The target is a bacterial protein annotated as ADP-ribosylation/crystallin J1: MNTTNTKTLYRPVGQAELDLIAASTWRRFPPRLDWQPIFYPVLTEEYAIFIAKQWNTKDPNSGFVGYVLQFDIDADYVQQFPVQNVGGPESLELWVPAEELETFNDQIVGTIQVIYEFRS

The starting binder is a nanobody (VHH): QVQLVESGGGLVQAGGSLRLSCAASGSYLFAKVMGWYRQAPGKQRELVAAINFAGGTKYGDFVKGRFTISRGNAKNTVYLQMNSLSVEDTAVYYCAASYNFFNIVSFSYWGQGTQVTVSS

The two are predicted to dock like this:
């Protein structure tokens, strides 16, 4: 049995992004739109829950719903992205350039899982 | 609850300058994008300037190098330096912020607006 050194990451999403991920058979995050050049996976389940529950559920652009996604990625690959603290002590994320996102997707191990759903 | 408080508006003669400030409070998270929009009577709200957390900027076409957006050291404050003002810049200027993770230019929080009036 082979074991892969992986890192678990999270992402809060709204309905539109979830639908695109589902269309990829739960394997890929969709490309970033113009001018928003950063993809933001997050390092803690608690931070993802906070965003999905407190922000996505109140956001018309998210469809007033928040999902927390969980996925594993090659640990050696992901080390290139320094951890960024963006507020509180659990608010840890990576800043993945949009042009790197296709390579990032290739390093995902297994499938992207929905682990929470919040509605307003 | 996030609140945005603008300051720095007022009456100025054509050719003059103003500096607008906006502070976000009520969240310990830093906004992904902060920016300024304006709305003159009878017109649609239009983008003046936006700045993302990584320092990238975007300006409305009408700005033509006259305005500069910047972000304070604490990352919860944004400034708009407006130079070479003309009568056509007269409008209510709104501060806006987005905390969303979906790589779309969509602002979920808006200030009350500050009036800028340029006299000839």
């Amino acid at each position: 049995m082979n074991t892969t050194n992986t890192k678990t990451l999270y992402r809060p999403v709204g309905q539109a992004e979830l639908d695109l991920i589902a269309a990829s058979t739960w394997r890929r995050f969709p490309p970033r739109l113009d001018w928003q050049p950063i993809f933001y996976p997050v390092l803690t389940e608690e931070y993802a829950i906070f965003i999905a529950k407190q922000w996505n559920t109140k956001d018309p652009n998210s469809g007033f719903v928040g999902y927390v996604l969980q996925f594993d990625i090659d640990a050696d690959y992901v080390q290139q992205f320094p951890v960024q603290n963006v507020g509180g002590p659990e608010s840890l994320e990576l800043w993945v350039p949009a042009e790197e996102l296709e390579t990032f997707n290739d390093q995902i191990v297994g499938t992207i899982q929905v682990i929470y759903e919040f509605r307003s | 609850q996030v609140q945005l408080v603008e300051s720095g508006g007022g009456l100025v003669q054509a050719g003059g300058s103003l500096r607008l400030s906006c502070a976000a409070s009520g969240s310990y998270l830093f906004a992904k994008v902060m920016g300024w929009y304006r709305q003159a009577p009878g017109k649609q709200r239009e983008l003046v300037a936006a700045i993302n957390f990584a320092g990238g900027t975007k300006y409305g076409d009408f700005v033509k190098g006259r305005f500069t957006i910047s972000r304070g050291n604490a990352k919860n404050t944004v400034y708009l330096q407006m130079n070479s003002l003309s009568v056509e810049d007269t409008a209510v200027y709104y501060c806006a912020a987005s905390y969303n993770f979906f790589n779309i230019v969509s602002f979920s929080y808006w200030g009350q607006g500050t009036q800028v009036t340029v006299s000839s």

The site on the target combines aromatic residues in helices (Tyr47, Phe50, Trp55) and loops (Trp35, Tyr40) with polar and charged ones, including Arg11, Arg32, Asp59, Asn61 and Glu93. Numbering runs sequentially along each chain rather than following an antibody scheme.

All structures and outcomes here are model predictions, not experimental results. Each candidate is built on, and compared with, the current lead, the best design so far.

## Candidate 1: p.Ile104His

Ile104 sits in the binder's CDR3 loop, with unknown contacts because the starting design cannot be placed reliably on the target. With histidine, it is predicted to bind far better and becomes the current lead.

A defined pose appears, in which the His104 backbone hydrogen-bonds to target Asn61. Isoleucine has the same backbone, so that bond alone is no explanation; perhaps a greasy side chain suits this spot poorly.

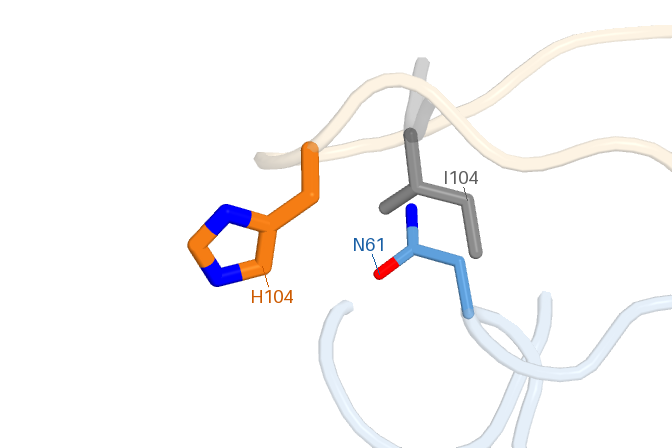
p.Ile104His near target Asn61, with the old side chain gray, the new one orange and the target blue. Throughout, dashed lines are the polar contacts of just the one model drawn; a bond that most other predictions lack is treated as absent in the text.

## Candidate 2: p.Ser108Gly

Ser108 in CDR3 hydrogen-bonds to the backbone of target Trp55 and rests against target Trp55 and Lys58. Glycine is expected to hurt, and serine stays.

Gly108 makes no lasting contact, and binder Phe101 loses target Leu33. The missing hydroxyl and a looser backbone are both plausible causes.

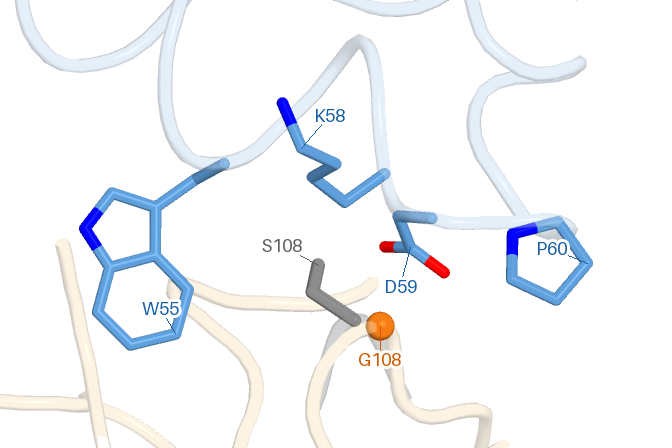
p.Ser108Gly with target Trp55, Lys58, Asp59 and Pro60.

## Candidate 3: p.Phe101Ala

CDR3's Phe101 lies against target Leu33, Trp35 and Gln36, and its backbone hydrogen-bonds to that glutamine. Alanine leaves predicted binding about the same, so the lead stands.

Ala101 still meets target Trp35 and Gln36, and the ring seems to add little overall.

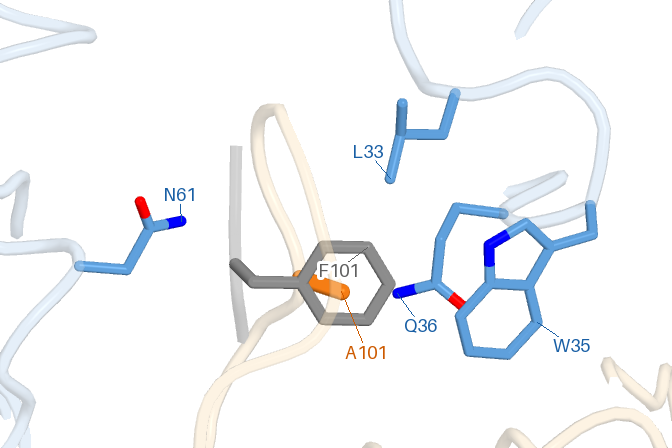
p.Phe101Ala with target Leu33, Trp35 and Gln36.

## Candidate 4: p.Val105Asp

Val105 in CDR3 only grazes target Trp35. Aspartate brings no clear predicted gain or loss and is not kept.

Asp105 finds no stable partner, and binder His104 loses its bond to target Asn61. A peripheral position probably leaves the charge in water.

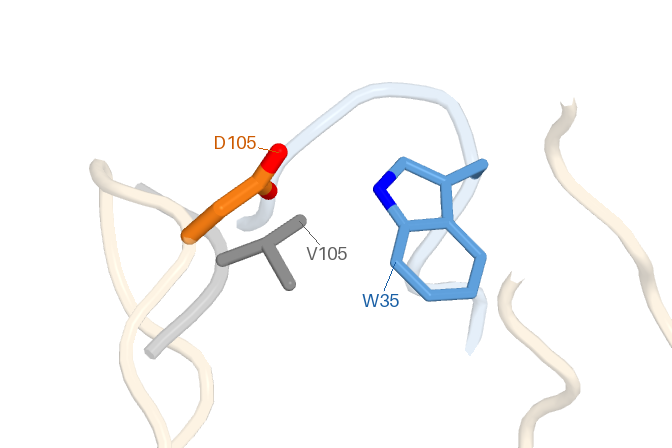
p.Val105Asp beside target Trp35.

## Candidate 5: p.Ala31Tyr, p.Tyr99Met, p.Tyr109Ser

Ala31 in CDR1 and Tyr99 and Tyr109 in CDR3 all contact target Trp55. Tyr99 also meets target Pro12 and Ile51, while Tyr109 touches target Lys58 and hydrogen-bonds to the target's Gln54 backbone. The combination is a poorer predicted binder and is dropped.

All the replacements still reach target Trp55, and Met99 adds target Tyr47. Despite new CDR3 contacts elsewhere, binder Phe30 leaves target Tyr47, Phe50 and Ile51. That lost burial may matter, but no single change can be blamed.

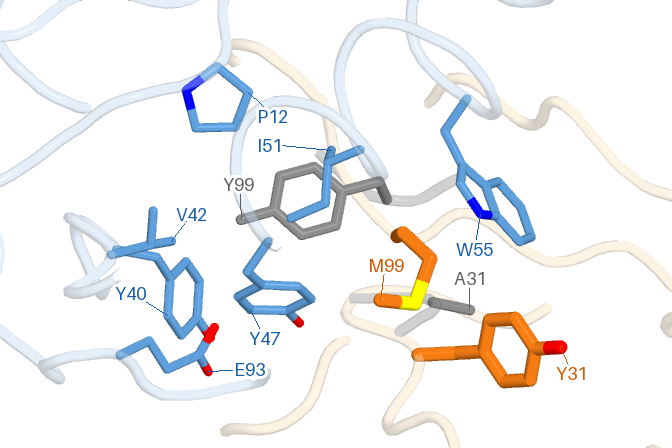
p.Tyr99Met and p.Ala31Tyr with target Pro12, Tyr47, Ile51 and Trp55.

## Candidate 6: p.Ser106Lys

Ser106 in CDR3 nestles against target Asn61, hydrogen-bonding to its backbone and to target Asp59. Lysine brings a large predicted loss and is rejected.

No reliable pose remains. A positive charge near aspartate looks attractive, but lysine is probably too long to reproduce serine's close bonds.

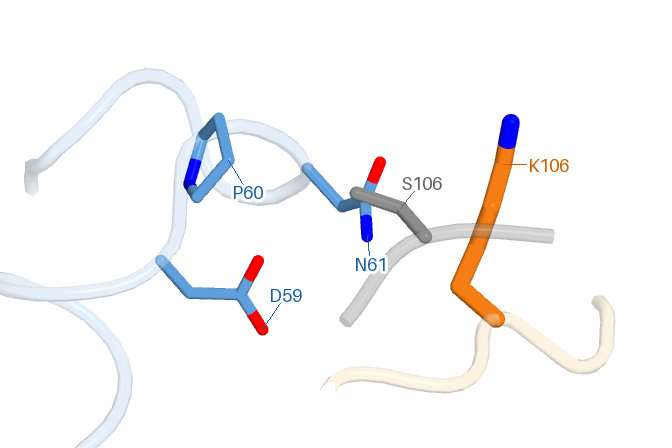
p.Ser106Lys with target Asp59, Pro60 and Asn61.

## Candidate 7: p.Gly56Val, p.Tyr99Met, p.Ser108Gln

Gly56 in CDR2 brushes target Trp35, while binder Tyr99 and Ser108 lean on target Trp55, the serine bonding to its backbone. This candidate is predicted to bind far worse, so the lead holds.

Val56 stays marginal, and Met99 and Gln108 touch target Trp55 without that bond. The binder shifts, gaining contacts through Phe102 and Asn103 but pulling Phe30 off target Tyr47 and Phe50. Losing the serine may contribute, as in candidate 2.

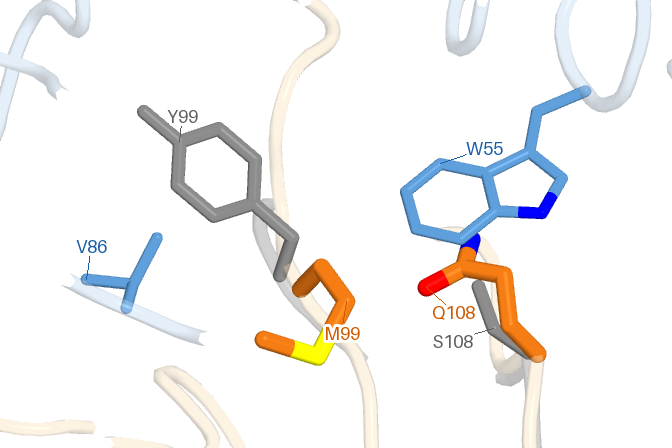
p.Tyr99Met and p.Ser108Gln with target Trp55 and Val86.

## Candidate 8: p.Phe101Asn

Binder Phe101, lying along target Leu33, Trp35 and Gln36, becomes a small amide. The result is a better predicted binder and takes over as the current lead.

Asn101 only skims target Gln36, so contacts do not explain the gain. Since alanine was neutral, asparagine's polarity or backbone preferences may matter more than removing the ring.

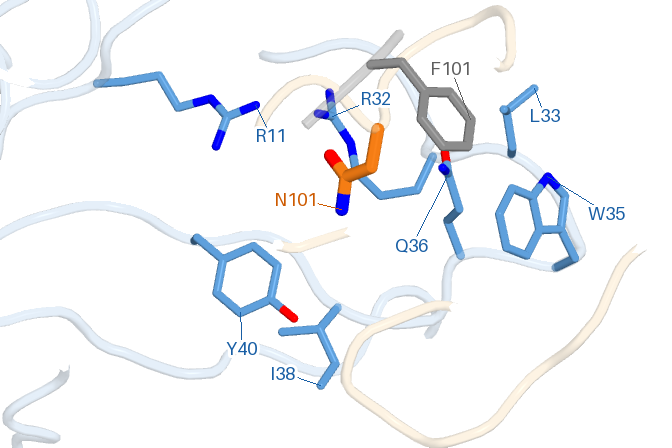
p.Phe101Asn with target Leu33, Trp35, Gln36 and their neighbors.

## Candidate 9: p.Ser98Gly

Ser98 in CDR3 has glancing contact with target Trp55 and Asp59. Predicted binding is essentially unchanged with glycine, and the lead stays.

Gly98 still brushes target Trp55. Binder Phe102 gains a backbone bond to target Leu33, perhaps offsetting packing lost by binder Phe30 and His104.

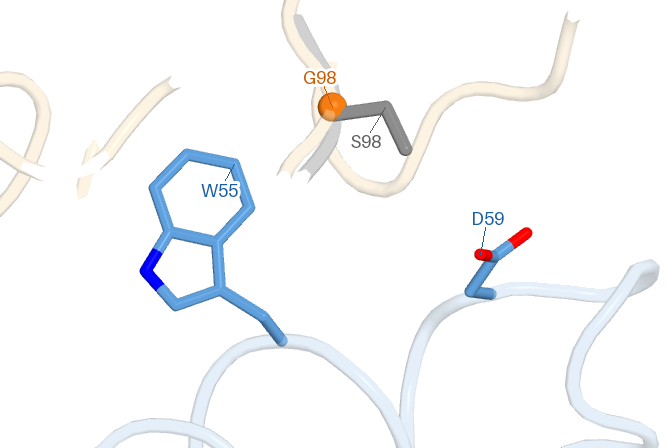
p.Ser98Gly with target Trp55 and Asp59.

## Candidate 10: p.Ala31Leu

In CDR1, Ala31 sits against target Trp55. Leucine is expected to hurt badly and is discarded.

Leu31 holds no steady contact and the pose moves, separating binder Val2 from target Trp55 and binder Phe30 from target Tyr47 and Phe50. Extra bulk seems hard to fit without displacing Phe30, which also lost those contacts in the candidate carrying Tyr31.

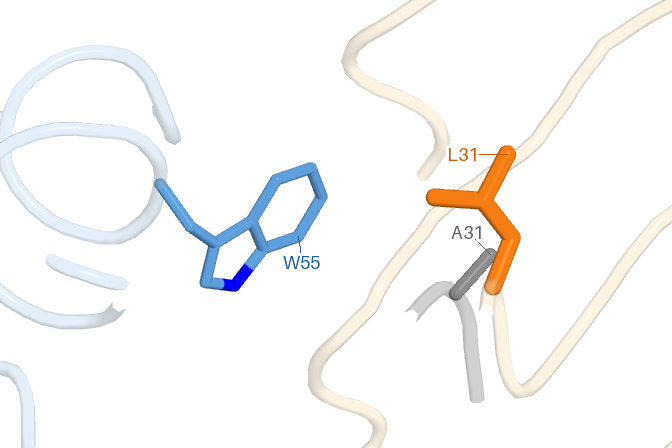
p.Ala31Leu beside target Trp55.

## Candidate 11: p.Phe102Gln, p.His104Glu, p.Ser108Gly

In CDR3, Phe102 fits among target Ala16, Glu17, Leu20, Pro30 and Arg32, while His104 bonds to target Asn61 and Ser108 to target Trp55. The predicted loss is large, and none of the changes is kept.

Gln102 merely grazes target Gln36, Asn56 and Ser62, Glu104 rests on target Asn61, and Gly108 hardly reaches target Trp55. CDR2 gains some packing, but probably too little to replace the ring and the hydrogen bonds.

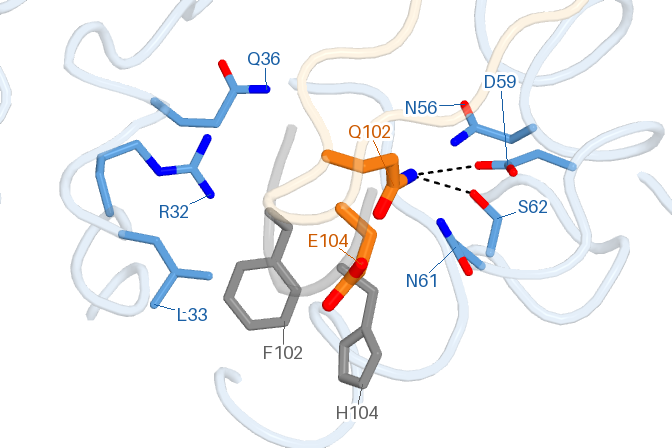
p.Phe102Gln and p.His104Glu with target Arg32, Gln36, Asn56, Asn61 and Ser62.

## Candidate 12: p.Asn100His

Asn100 in CDR3 lightly touches target Gln36, Asp59 and Asn61. With histidine the design is predicted to bind worse, leaving the lead in place.

His100 settles on target Trp55 in an altered pose. Its loop neighbors gain backbone bonds, but binder Phe30 loses target Tyr47 and Phe50. The ring may favor a less useful docking arrangement.

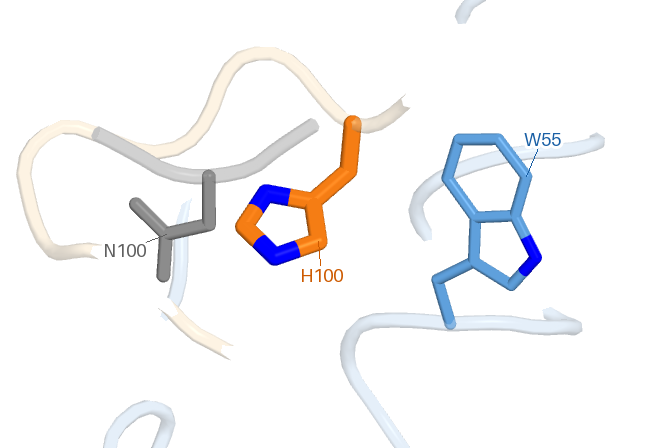
p.Asn100His beside target Trp55.

## Candidate 13: p.Lys32Phe

Lys32 in CDR1 lies against target Tyr40 and forms a salt bridge with target Glu93. Phenylalanine makes a far poorer predicted binder, so lysine stays.

The complex can no longer be modelled with confidence. A ring might pack against tyrosine but cannot pair with glutamate, which suggests the charge matters.

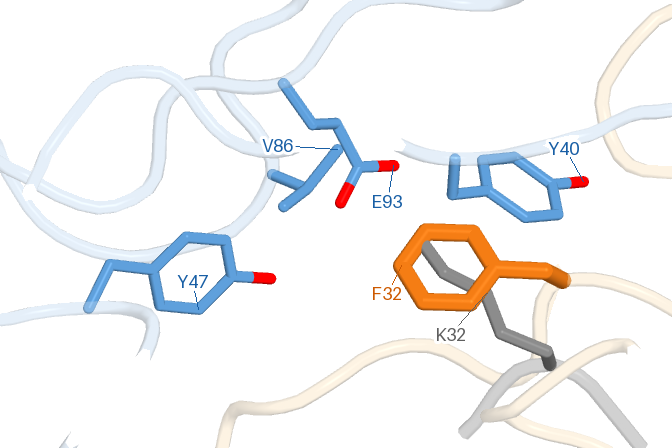
p.Lys32Phe with target Tyr40, Tyr47, Val86 and Glu93.

## Candidate 14: p.Phe30Ala, p.Lys58Glu, p.Ala97Asp

CDR1's Phe30 contacts target Tyr47, Phe50, Ile51, Trp55, Val86 and Ser91. The binder's own Lys58, in CDR2, meets target Trp35, and CDR3's Ala97 meets target Trp55. Together the changes are expected to hurt severely and are dropped.

No dependable pose emerges. Removing a buried ring and placing acids against tryptophans could each be costly, but their effects cannot be separated.

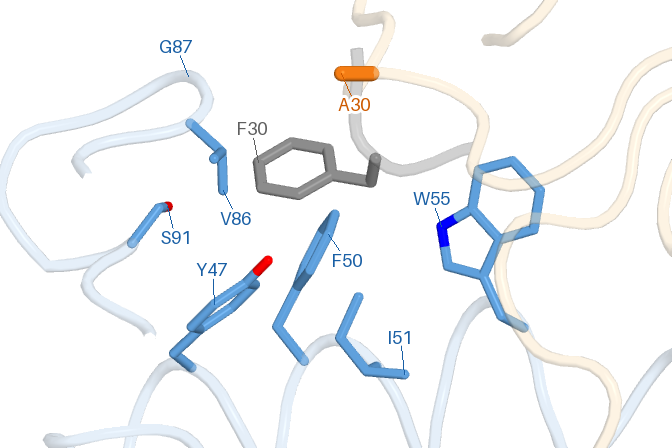
p.Phe30Ala with target Tyr47, Phe50, Ile51, Trp55 and Val86.

## Candidate 15: p.Ser98Gly, p.Asn100Asp, p.His104Thr

Within CDR3, Ser98 and Asn100 only skim the target near Asp59, while His104 touches and backbone-bonds to target Asn61. The trio brings a predicted gain and becomes the current lead.

Asp100 forms salt bridges with target Arg11 and Arg32 and contacts target Tyr40. Thr104 stays against target Asn61 while its backbone bonds to target Gln36, and Gly98 remains marginal. Binder Asn101 gains hydrogen bonds to target Asp59 and Asn61. Charge pairing is an appealing explanation, though the aspartate is not tested alone.

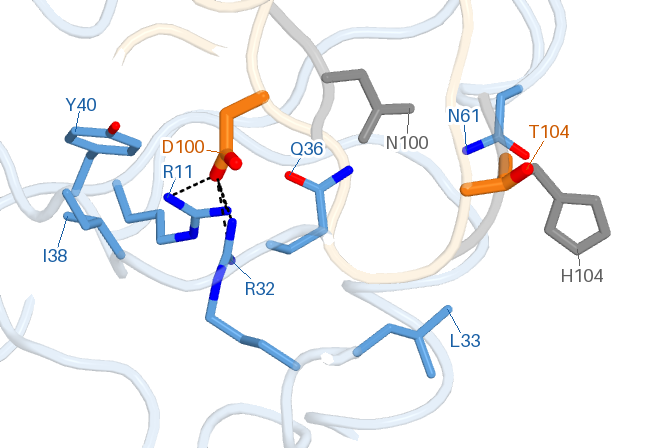
p.Asn100Asp and p.His104Thr with target Arg11, Arg32, Gln36, Tyr40 and Asn61.

## Candidate 16: p.Phe102Asp

Binder Phe102 tucks against target Ala16, Glu17, Leu20 and Pro30 and pairs backbones with target Leu33. The aspartate version is predicted to bind worse and is set aside.

Asp102 hydrogen-bonds to target Gly14, Glu17, Gln36 and Ser62, but sits near that glutamate's negative charge. Binder Tyr99 gains bonds, while binder Phe30 and Ala31 lose packing. Repulsion and lost burial probably outweigh the polar gains.

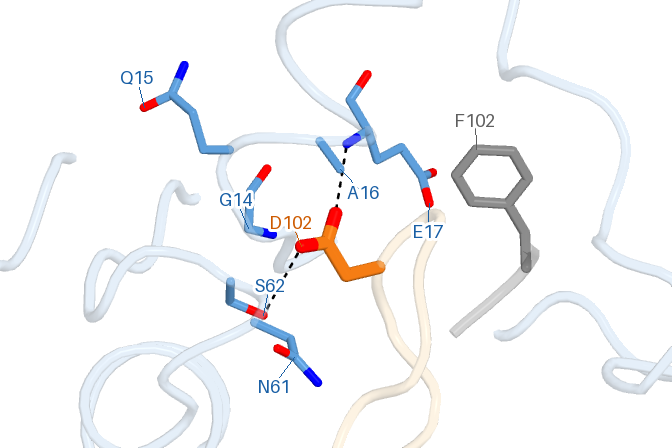
p.Phe102Asp with target Gly14, Ala16, Glu17 and Ser62.

## Candidate 17: p.Tyr99Trp, p.Asp100Pro, p.Ser108Leu

In CDR3, Tyr99 contacts target Ile51 and Trp55, Asp100 pairs with target Arg11 and Arg32, and Ser108 bonds to the target's Trp55 backbone. Replacing all three gives a predicted loss, and the lead is retained.

Trp99 keeps the same partners, Pro100 touches target Tyr40, and Leu108 meets target Trp55, Lys58 and Asp59. Nearby hydrogen bonds rearrange, but the salt bridges and the Ser108 bond are gone, which may explain the result.

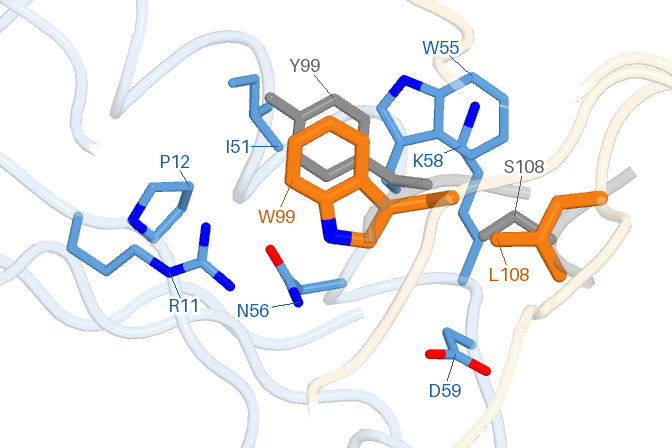
p.Tyr99Trp and p.Ser108Leu with target Ile51, Trp55, Lys58 and Asp59.

## What this target wants

Candidate 15 is best overall, predicted to bind far better than the start and modelled with a confident interface. It carries p.Ser98Gly, p.Asn100Asp, p.Phe101Asn and p.Ile104Thr.

Its sequence is: QVQLVESGGGLVQAGGSLRLSCAASGSYLFAKVMGWYRQAPGKQRELVAAINFAGGTKYGDFVKGRFTISRGNAKNTVYLQMNSLSVEDTAVYYCAAGYDNFNTVSFSYWGQGTQVTVSS

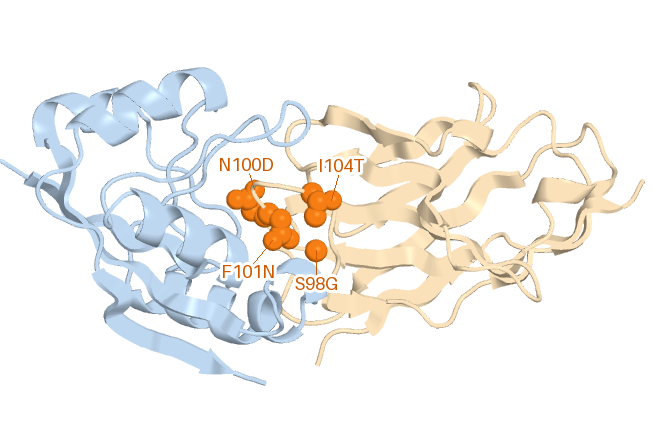
The final complex, with the target pale blue, the binder pale orange and side chains that differ from the start as orange spheres.

The predictions favor aromatic anchors on the binder: Phe30 against target Tyr47, Phe50 and Val86, and Phe102 against target Ala16, Leu20 and Pro30. Around target Trp55, they favor the binder's small Ala31 and Ala97 alongside Tyr99 and Tyr109, though of these four only Ala31 is tested alone.

They also favor matched charges, with binder Lys32 facing target Glu93 and binder Asp100 facing target Arg11 and Arg32. Short polar side chains suit the stretch from target Trp55 to Asn61, where binder Asn101, Ser106 and Ser108 supply hydrogen bonds. Binder positions 98 and 105 look more forgiving.

The changes to avoid, by these predictions, are bulk at binder position 31, a ring at 32 or 100, an acid at 102, and replacing the serines at 106 and 108.